Engineer: The target is the Leeuwenhoekiella NTP pyrophosphohydrolase MazG putative catalytic core domain-containing protein.

Target sequence: METKKLLDQLLELKRRHIELINDSRNINYTCGLATNYSELMHRIADLLKTSKKALEGMHAVPETNPTEIEYNVADVIGIAIKLLPFSEMQFLDETIELLSEESSTHTKR

Starting binder: SREIIRFVIFLLRFSIIRLKIIKAIVRYAIRYLEERLRSGGGDSREQRERIRRAIRILRRAKRDVDDMQRRSERLIRRLERL

A model of the two together, with the target as the first chain:
Amino acid sequence: METKKLLDQLLELKRRHIELINDSRNINYTCGLATNYSELMHRIADLLKTSKKALEGMHAVPETNPTEIEYNVADVIGIAIKLLPFSEMQFLDETIELLSEESSTHTKR
Amino acid sequence: SREIIRFVIFLLRFSIIRLKIIKAIVRYAIRYLEERLRSGGGDSREQRERIRRAIRILRRAKRDVDDMQRRSERLIRRLERL
Repeated sequence: METKKLLDQLLELKRRHIELINDSRNINYTCGLATNYSELMHRIADLLKTSKKALEGMHAVPETNPTEIEYNVADVIGIAIKLLPFSEMQFLDETIELLSEESSTHTKR
Repeated sequence: SREIIRFVIFLLRFSIIRLKIIKAIVRYAIRYLEERLRSGGGDSREQRERIRRAIRILRRAKRDVDDMQRRSERLIRRLERL
């Protein structure tokens, strides 16, 4: 009973921390420029790749083969992965970091 | 400078177009898989579990794509005021 209460409290704290990470604009970036676009991009890519692999049967224990529909949807998800703007988001993060350093170095205008 | 800000706004707008397309693809994939589960008269228990897991993961991915789109839109509005 007490162990269940502690587990529930830990799961709630983890959920709250995930929400804070997703709303990063409120806590640490008063200038409003996002510095974690690459991280969110990688998370999206990982989720899409994981769903694709699941549909392709990458971890299937029995020999049930994916259907044509599952393969077709997996291929469509592959197109979405290729559309992710990785280079643009990396450039954005680097540009924000440089502007933040320049502002700190110069102090005022 | 103003040139860098304009270029960043351009990259954000181009990225938002791609994010909207990705979100539409993911939404379509979710709907298709949900219809498969509803009509699922030949699917094994393992196939249905595989499909349910994919839908759950895709919904989370869609949420994160939407979050990235919204962050990018807010950033454009802030940069336009500079």

Analyst: All structures and binding effects here are predictions, not measurements, and may be mistaken.

Engineer: What does A54W+V65W do? Binder A54 rests against target L55, and binder V65 against target I44.

Analyst: It is predicted to weaken binding greatly, so the starting binder remains the template, the design each candidate builds on. No reliable bound arrangement emerges. Probably one or both tryptophans are too bulky to fit against the target's helices.

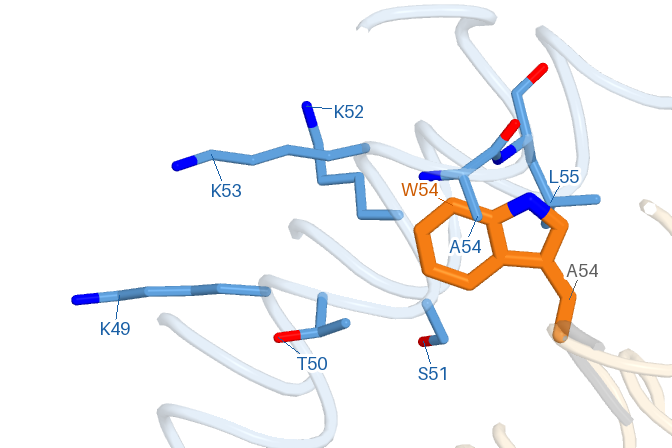
A54W overlaid on the template's pose near target S51, A54 and L55, with the old side chain gray, the new one orange and target residues blue. These views use one predicted model apiece and draw its polar contacts as dashes; the discussion ignores those that don't recur across predictions.

Engineer: And S72L? This serine on the binder's second helix only grazes target Y37.

Analyst: That mutation is predicted to strengthen binding, and it joins the template. The leucine sits against target Y37 and M89, likely covering a hydrophobic patch that the small, polar serine leaves open.

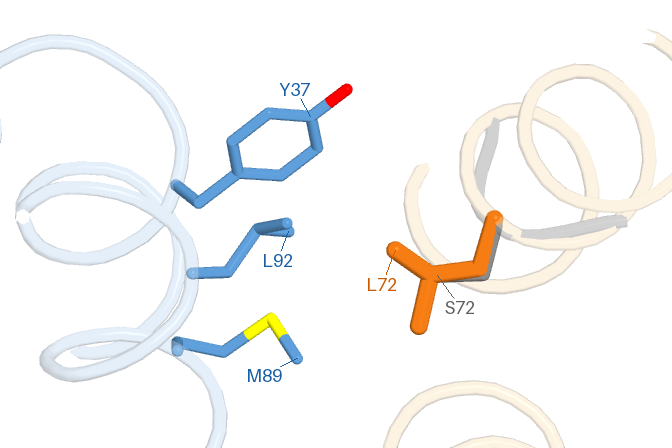
S72L beside target Y37, M89 and L92.

Engineer: How about I22H+R50H? Binder I22 contacts target A80, L83 and L84. Binder R50 touches target A54, hydrogen-bonds to T64 and forms a salt bridge with E70.

Analyst: Binding is predicted to weaken sharply, and the template stays. The binder cannot be placed with confidence. Burying a polar histidine in the hydrophobic site around position 22 is a plausible cause, though either mutation could contribute.

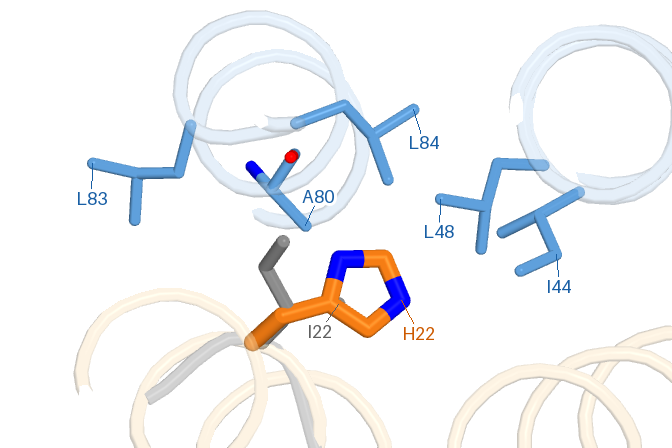
I22H overlaid on the template's pose near target A80, L83 and L84.

Engineer: What of F10G+R50Y? Binder F10 has no lasting target contact, while R50 engages target A54, T64 and E70.

Analyst: The pair is predicted to weaken binding and is dropped. The tyrosine only brushes target A54 and M58. The binder shifts, bringing its I51 onto target M58 but losing contacts with I69, E70 and V73. The missing arginine bonds may matter, and glycine may loosen the helix.

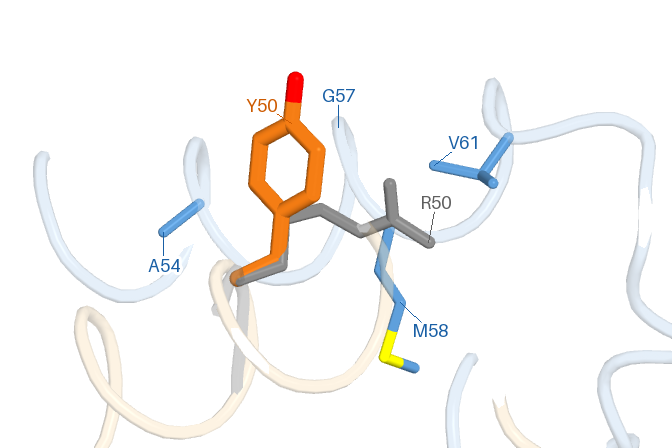
R50Y near target A54, M58 and V61.

Engineer: Take R18S+A61V. Binder R18 hydrogen-bonds to the target backbone at L83 and L84, lies against P85 and pairs with E88. Binder A61 touches target L47 and L48.

Analyst: This candidate is predicted to weaken binding greatly, so neither mutation stays. Valine keeps the alanine's partners, but serine scarcely reaches target L83 and P85, and binder Q47 loses its hydrogen bond to target E70. Losing the long arginine's polar network is the likeliest explanation, although it is not tested alone.

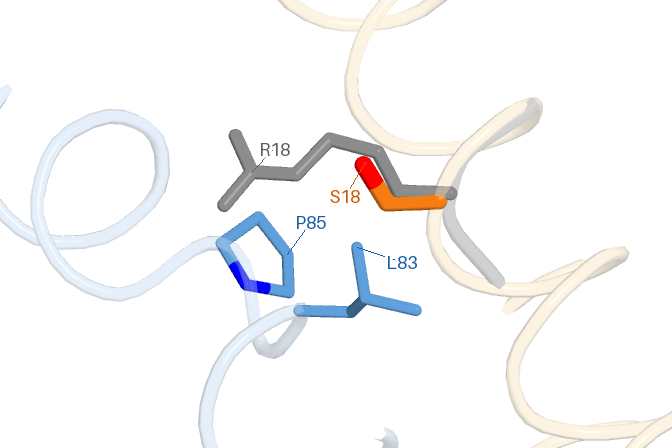
R18S beside target L83 and P85.

Engineer: What happens with L11M+V65P? Binder L11 meets target E88 and F91, and binder V65 meets target I44.

Analyst: Much weaker binding is predicted, leaving the template as it is. Both new residues keep those partners, though binder Q47 again loses target E70. The contacts explain little here; proline, which lacks a backbone amide hydrogen, probably disrupts the second helix.

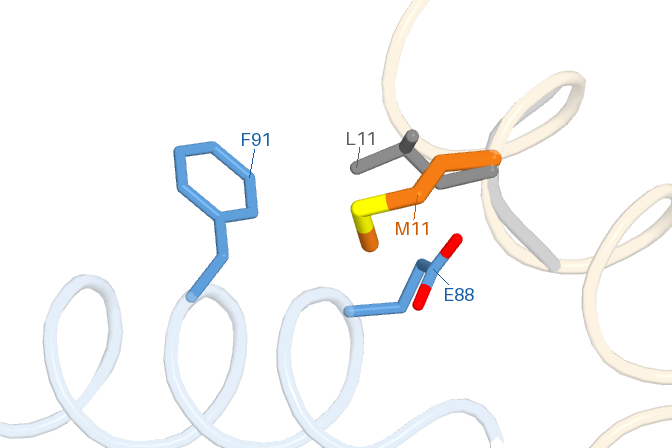
L11M with target E88 and F91.

Engineer: And V8L+F14S? Binder V8 skims target F91, L92 and T95, while binder F14 leans on target E88.

Analyst: Predicted binding is about unchanged, so the template holds. Leucine settles against target F91 and L92, and serine makes no steady contact. The binder shifts, gaining contacts with target A54 and M58 while its R18 loses the backbone hydrogen bonds and its R36 leaves target I69. Gains and losses may cancel.

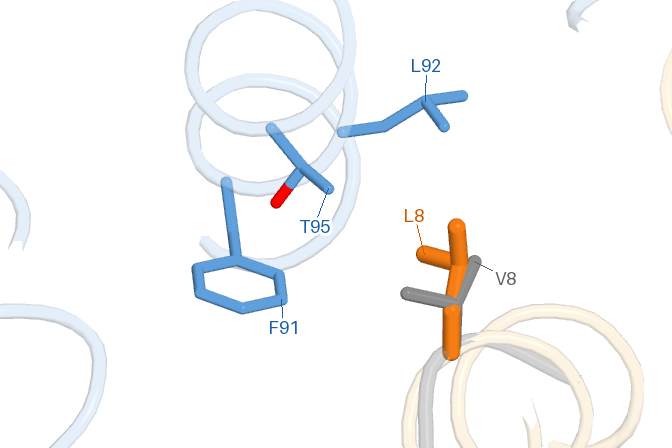
V8L near target F91, L92 and T95.

Engineer: What does R50Y do alone, replacing the arginine that reaches target A54, T64 and E70?

Analyst: It is predicted to weaken binding and is set aside. Tyrosine lies against target A54 and M58, and binder R36 gains a salt bridge to target E70. However, binder L33, R36 and Q47 lose target V73, I69 and E70, respectively. In this template, the new contacts apparently cannot repay those losses and the arginine's bonds.

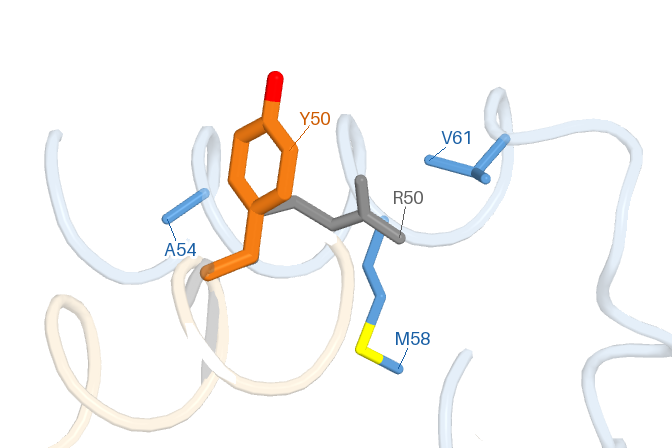
R50Y beside target A54, M58 and V61.

Engineer: How does I4F+L11T fare? Binder I4 hardly reaches target T95, and binder L11 contacts target E88 and F91.

Analyst: Together they are predicted to strengthen binding, and both enter the template. Phenylalanine rests on target F91 and T95, while threonine keeps only E88. The larger ring plausibly takes over covering F91, but the two effects are not separated.

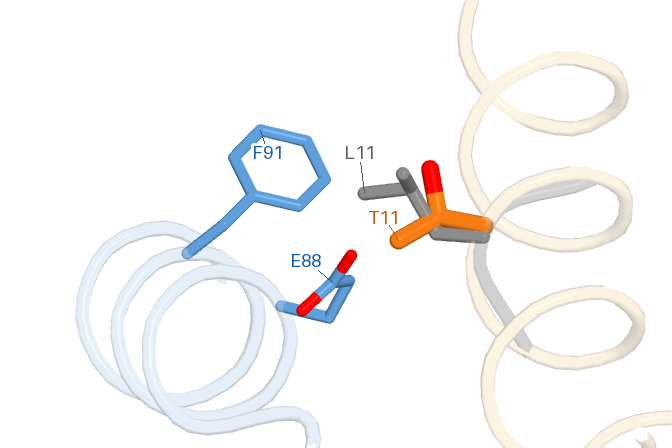
L11T beside target E88 and F91.

Engineer: Consider Y32Q+E46R+R50Y+M68L. Binder Y32 touches target I69 and V73, and binder E46 touches target T64. Binder R50 engages target A54, T64 and E70, and binder M68 meets target Y37, L40 and M41.

Analyst: The combination is predicted to strengthen binding and becomes the template. On the target, glutamine keeps V73, arginine contacts V61 and T64, tyrosine covers M58 and V61, and leucine retains the methionine's partners. Binder R36 gains a hydrogen bond to target T67 and a salt bridge to E70. Since R50Y alone is unfavorable, its value may depend on its neighbors, or the other mutations may outweigh its cost.

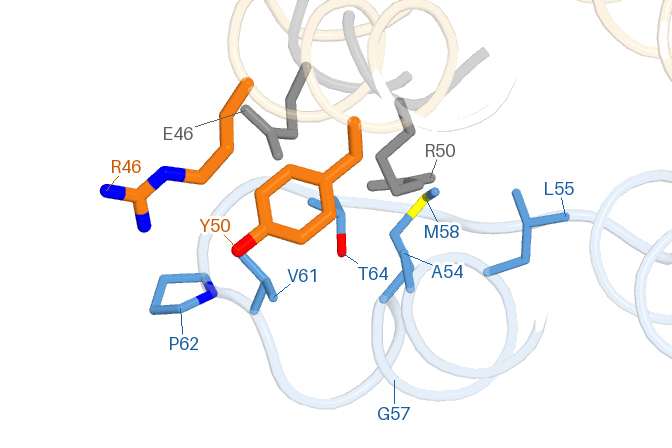
R50Y and E46R near target M58, V61 and T64.

Engineer: What about F7L+L33H+I51L+L72T? On the target, the phenylalanine contacts F91, the first leucine meets L55 and V73, the isoleucine grazes M58 and E70, and the second leucine touches M89.

Analyst: These are predicted to weaken binding severely, and none is kept. Binder positions 7 and 72 lose steady contact, histidine holds only target L55, and the new leucine at 51 merely brushes target M58. Binder R36 also loses several contacts. Thinning multiple hydrophobic patches at once is the probable cost.

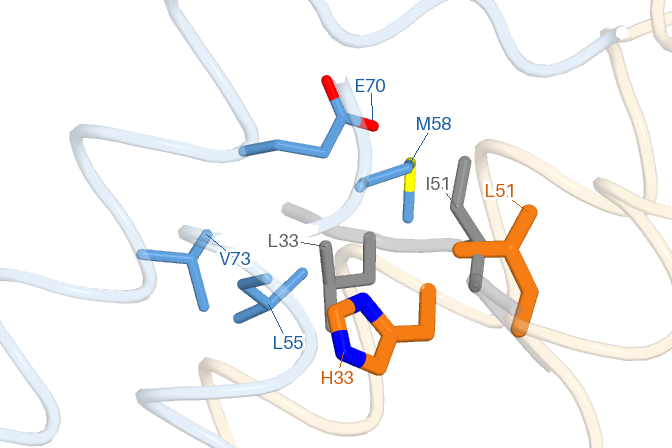
L33H and I51L with target L55, M58, E70 and V73.

Engineer: And I22Q+L33G+R36D+R46L? Binder I22 covers target A80, L83 and L84, and binder L33 covers target L55 and V73. Binder R36 engages target T67, I69 and E70, and binder R46 meets target V61 and T64.

Analyst: Binding is predicted to weaken greatly, so the template stands. With no dependable pose, only general chemistry offers a reason: glutamine and glycine likely give up hydrophobic packing, while aspartate would bring a negative charge toward target E70.

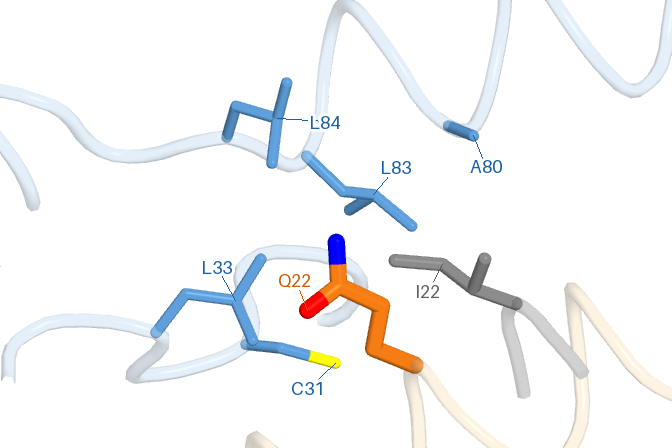
I22Q near target A80, L83 and L84.

Engineer: What comes of F4Y+Q32M+L33Q+D64G? The target partners are L10, F91 and T95 for the phenylalanine, V73 for the glutamine, L55 and V73 for the leucine, and I44 for the aspartate.

Analyst: The set is predicted to weaken binding and is not adopted. On the target, tyrosine hydrogen-bonds to T95 but loses L10, methionine adds I69, the new glutamine trades V73 for a hydrogen bond to E70, and glycine only skims T30 and I44. The added hydrogen bonds may not offset lost packing and a more flexible helix.

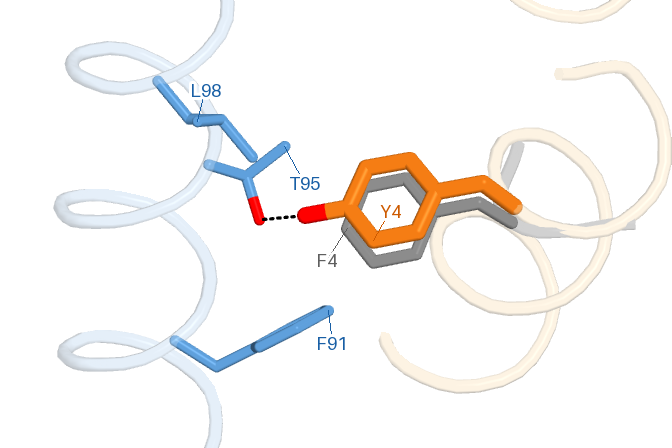
F4Y beside target F91, T95 and L98.

Engineer: How about V26Y+Y50F? Binder V26 just brushes target L48, and binder Y50 lies on target M58 and V61.

Analyst: The prediction is far weaker binding, so both are discarded. The new tyrosine contacts target L48, and phenylalanine keeps M58 and V61. Binder R36 loses its hydrogen bond to target T67, but other contacts appear, so the contacts do not explain so large a drop.

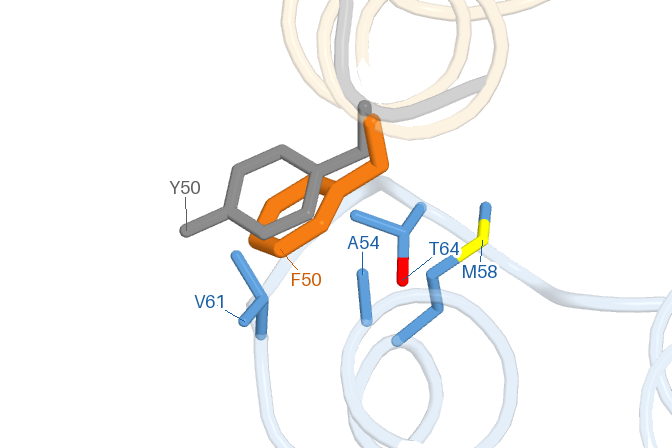
Y50F near target A54, M58, V61 and T64.

Engineer: Take R36A+L68W. Binder R36 bonds to target T67 and E70 and touches I69, while binder L68 sits against target Y37, L40 and M41.

Analyst: This pair is predicted to weaken binding, and the template is unchanged. Tryptophan adds target H17 and M89, but alanine retains only a glancing contact with I69. The lost salt bridge and hydrogen bond may outweigh the extra packing, or the bulky ring may fit poorly.

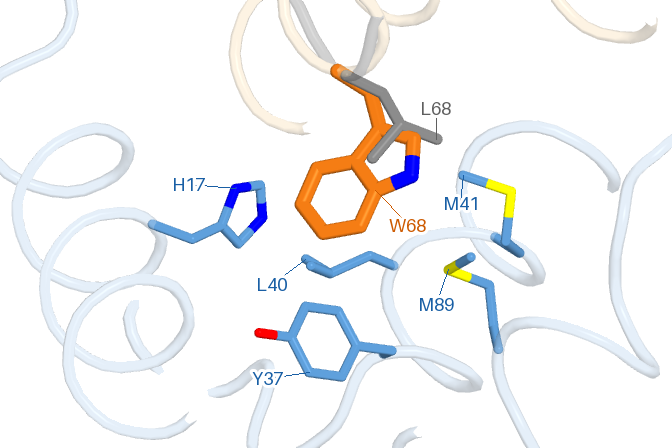
L68W among target H17, Y37, L40, M41 and M89.

Engineer: What does S44E+Q47E+R60Y+A61I do? Binder S44, in the loop, hydrogen-bonds to the backbone of target E63. Binder Q47 touches target M58 and T64 and hydrogen-bonds to E70 and the N65 backbone. Binder R60 and A61 both contact target L47, and the alanine also meets L48.

Analyst: It is predicted to weaken binding and is left out. Tyrosine adds target Y29, and isoleucine keeps L47 and L48. Binder E44 now lies close to target E63, and binder E47 lacks the hydrogen bond to target E70. Repulsion from this acidic stretch is a likely contributor.

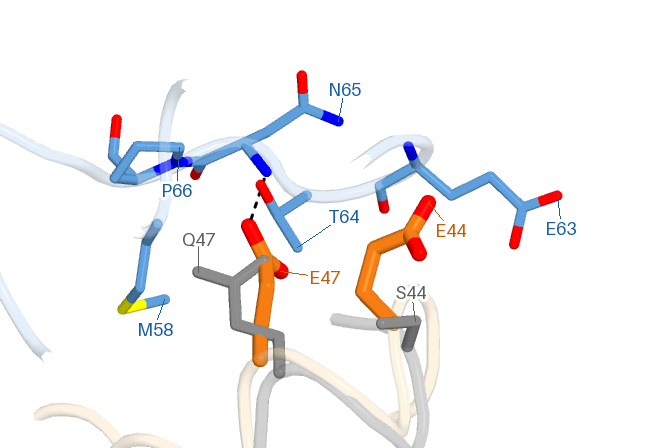
Q47E and S44E near target M58, E63, T64 and N65.

Engineer: And F4W+L19Y+Y50R+I57V? On the target, the phenylalanine touches L10, F91 and T95, the leucine P85, the tyrosine M58 and V61, and the isoleucine L47 and S51.

Analyst: Binding is predicted to stay much the same, so the template remains. Tryptophan loses target F91, the new tyrosine keeps P85, and valine loses S51. The restored arginine bonds to target E70 and the T64 backbone, while binder R36 releases target T67 and E70. The two arginines may be alternative partners for one glutamate.

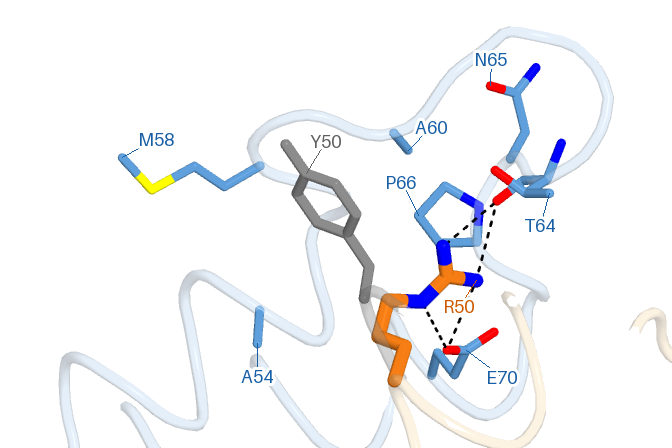
Y50R beside target A54, M58, T64 and E70.

Engineer: Which design comes out best overall?

Analyst: The template carrying I4F+L11T+Y32Q+E46R+R50Y+M68L+S72L. It is predicted to bind far more strongly than the starting binder, with a confidently modelled interface.

Final sequence: SREFIRFVIFTLRFSIIRLKIIKAIVRYAIRQLEERLRSGGGDSRRQREYIRRAIRILRRAKRDVDDLQRRLERLIRRLERL

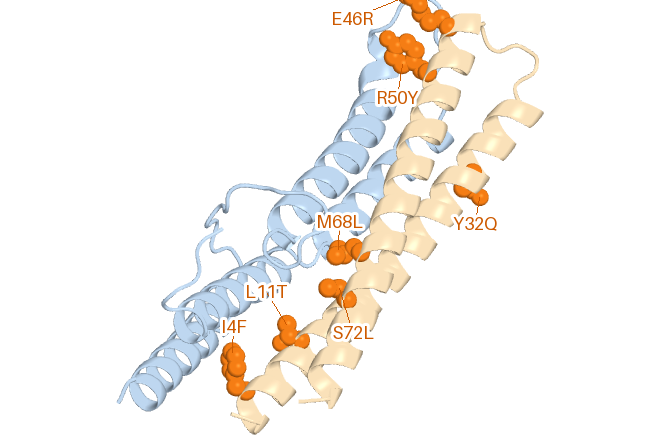
The whole final complex, with the target pale blue, the binder pale orange and side chains that differ from the start as orange spheres.

Engineer: What does this target want from a binder?

Analyst: The predictions favor two helices with a long hydrophobic face. On the first, aromatic F4 and F7 cover target F91, while aliphatic I22 meets target A80, L83 and L84, and binder L33 meets target L55 and V73. On the second, compact A54, A61 and V65 fit against target L55, L47, L48 and I44. Binder L68 and L72 cover the patch around target Y37 and M89, with S72L the only gain traced to a single mutation.

They also favor long polar side chains at the target's acidic sites. Binder R18 pairs with target E88 and the nearby backbone, while binder R36 and Q47 engage target E70. Binder position 50 can hold arginine for target E70, or tyrosine for M58 and V61, though tyrosine succeeds only alongside other mutations.

The predictions disfavor tryptophans at the snug positions 54 and 65, polar replacements in the hydrophobic patches, proline or glycine within the helices, shortening binder R18 or R36, and acidic residues facing target E63 or E70. Those warnings come from combined mutations, so each remains an inference.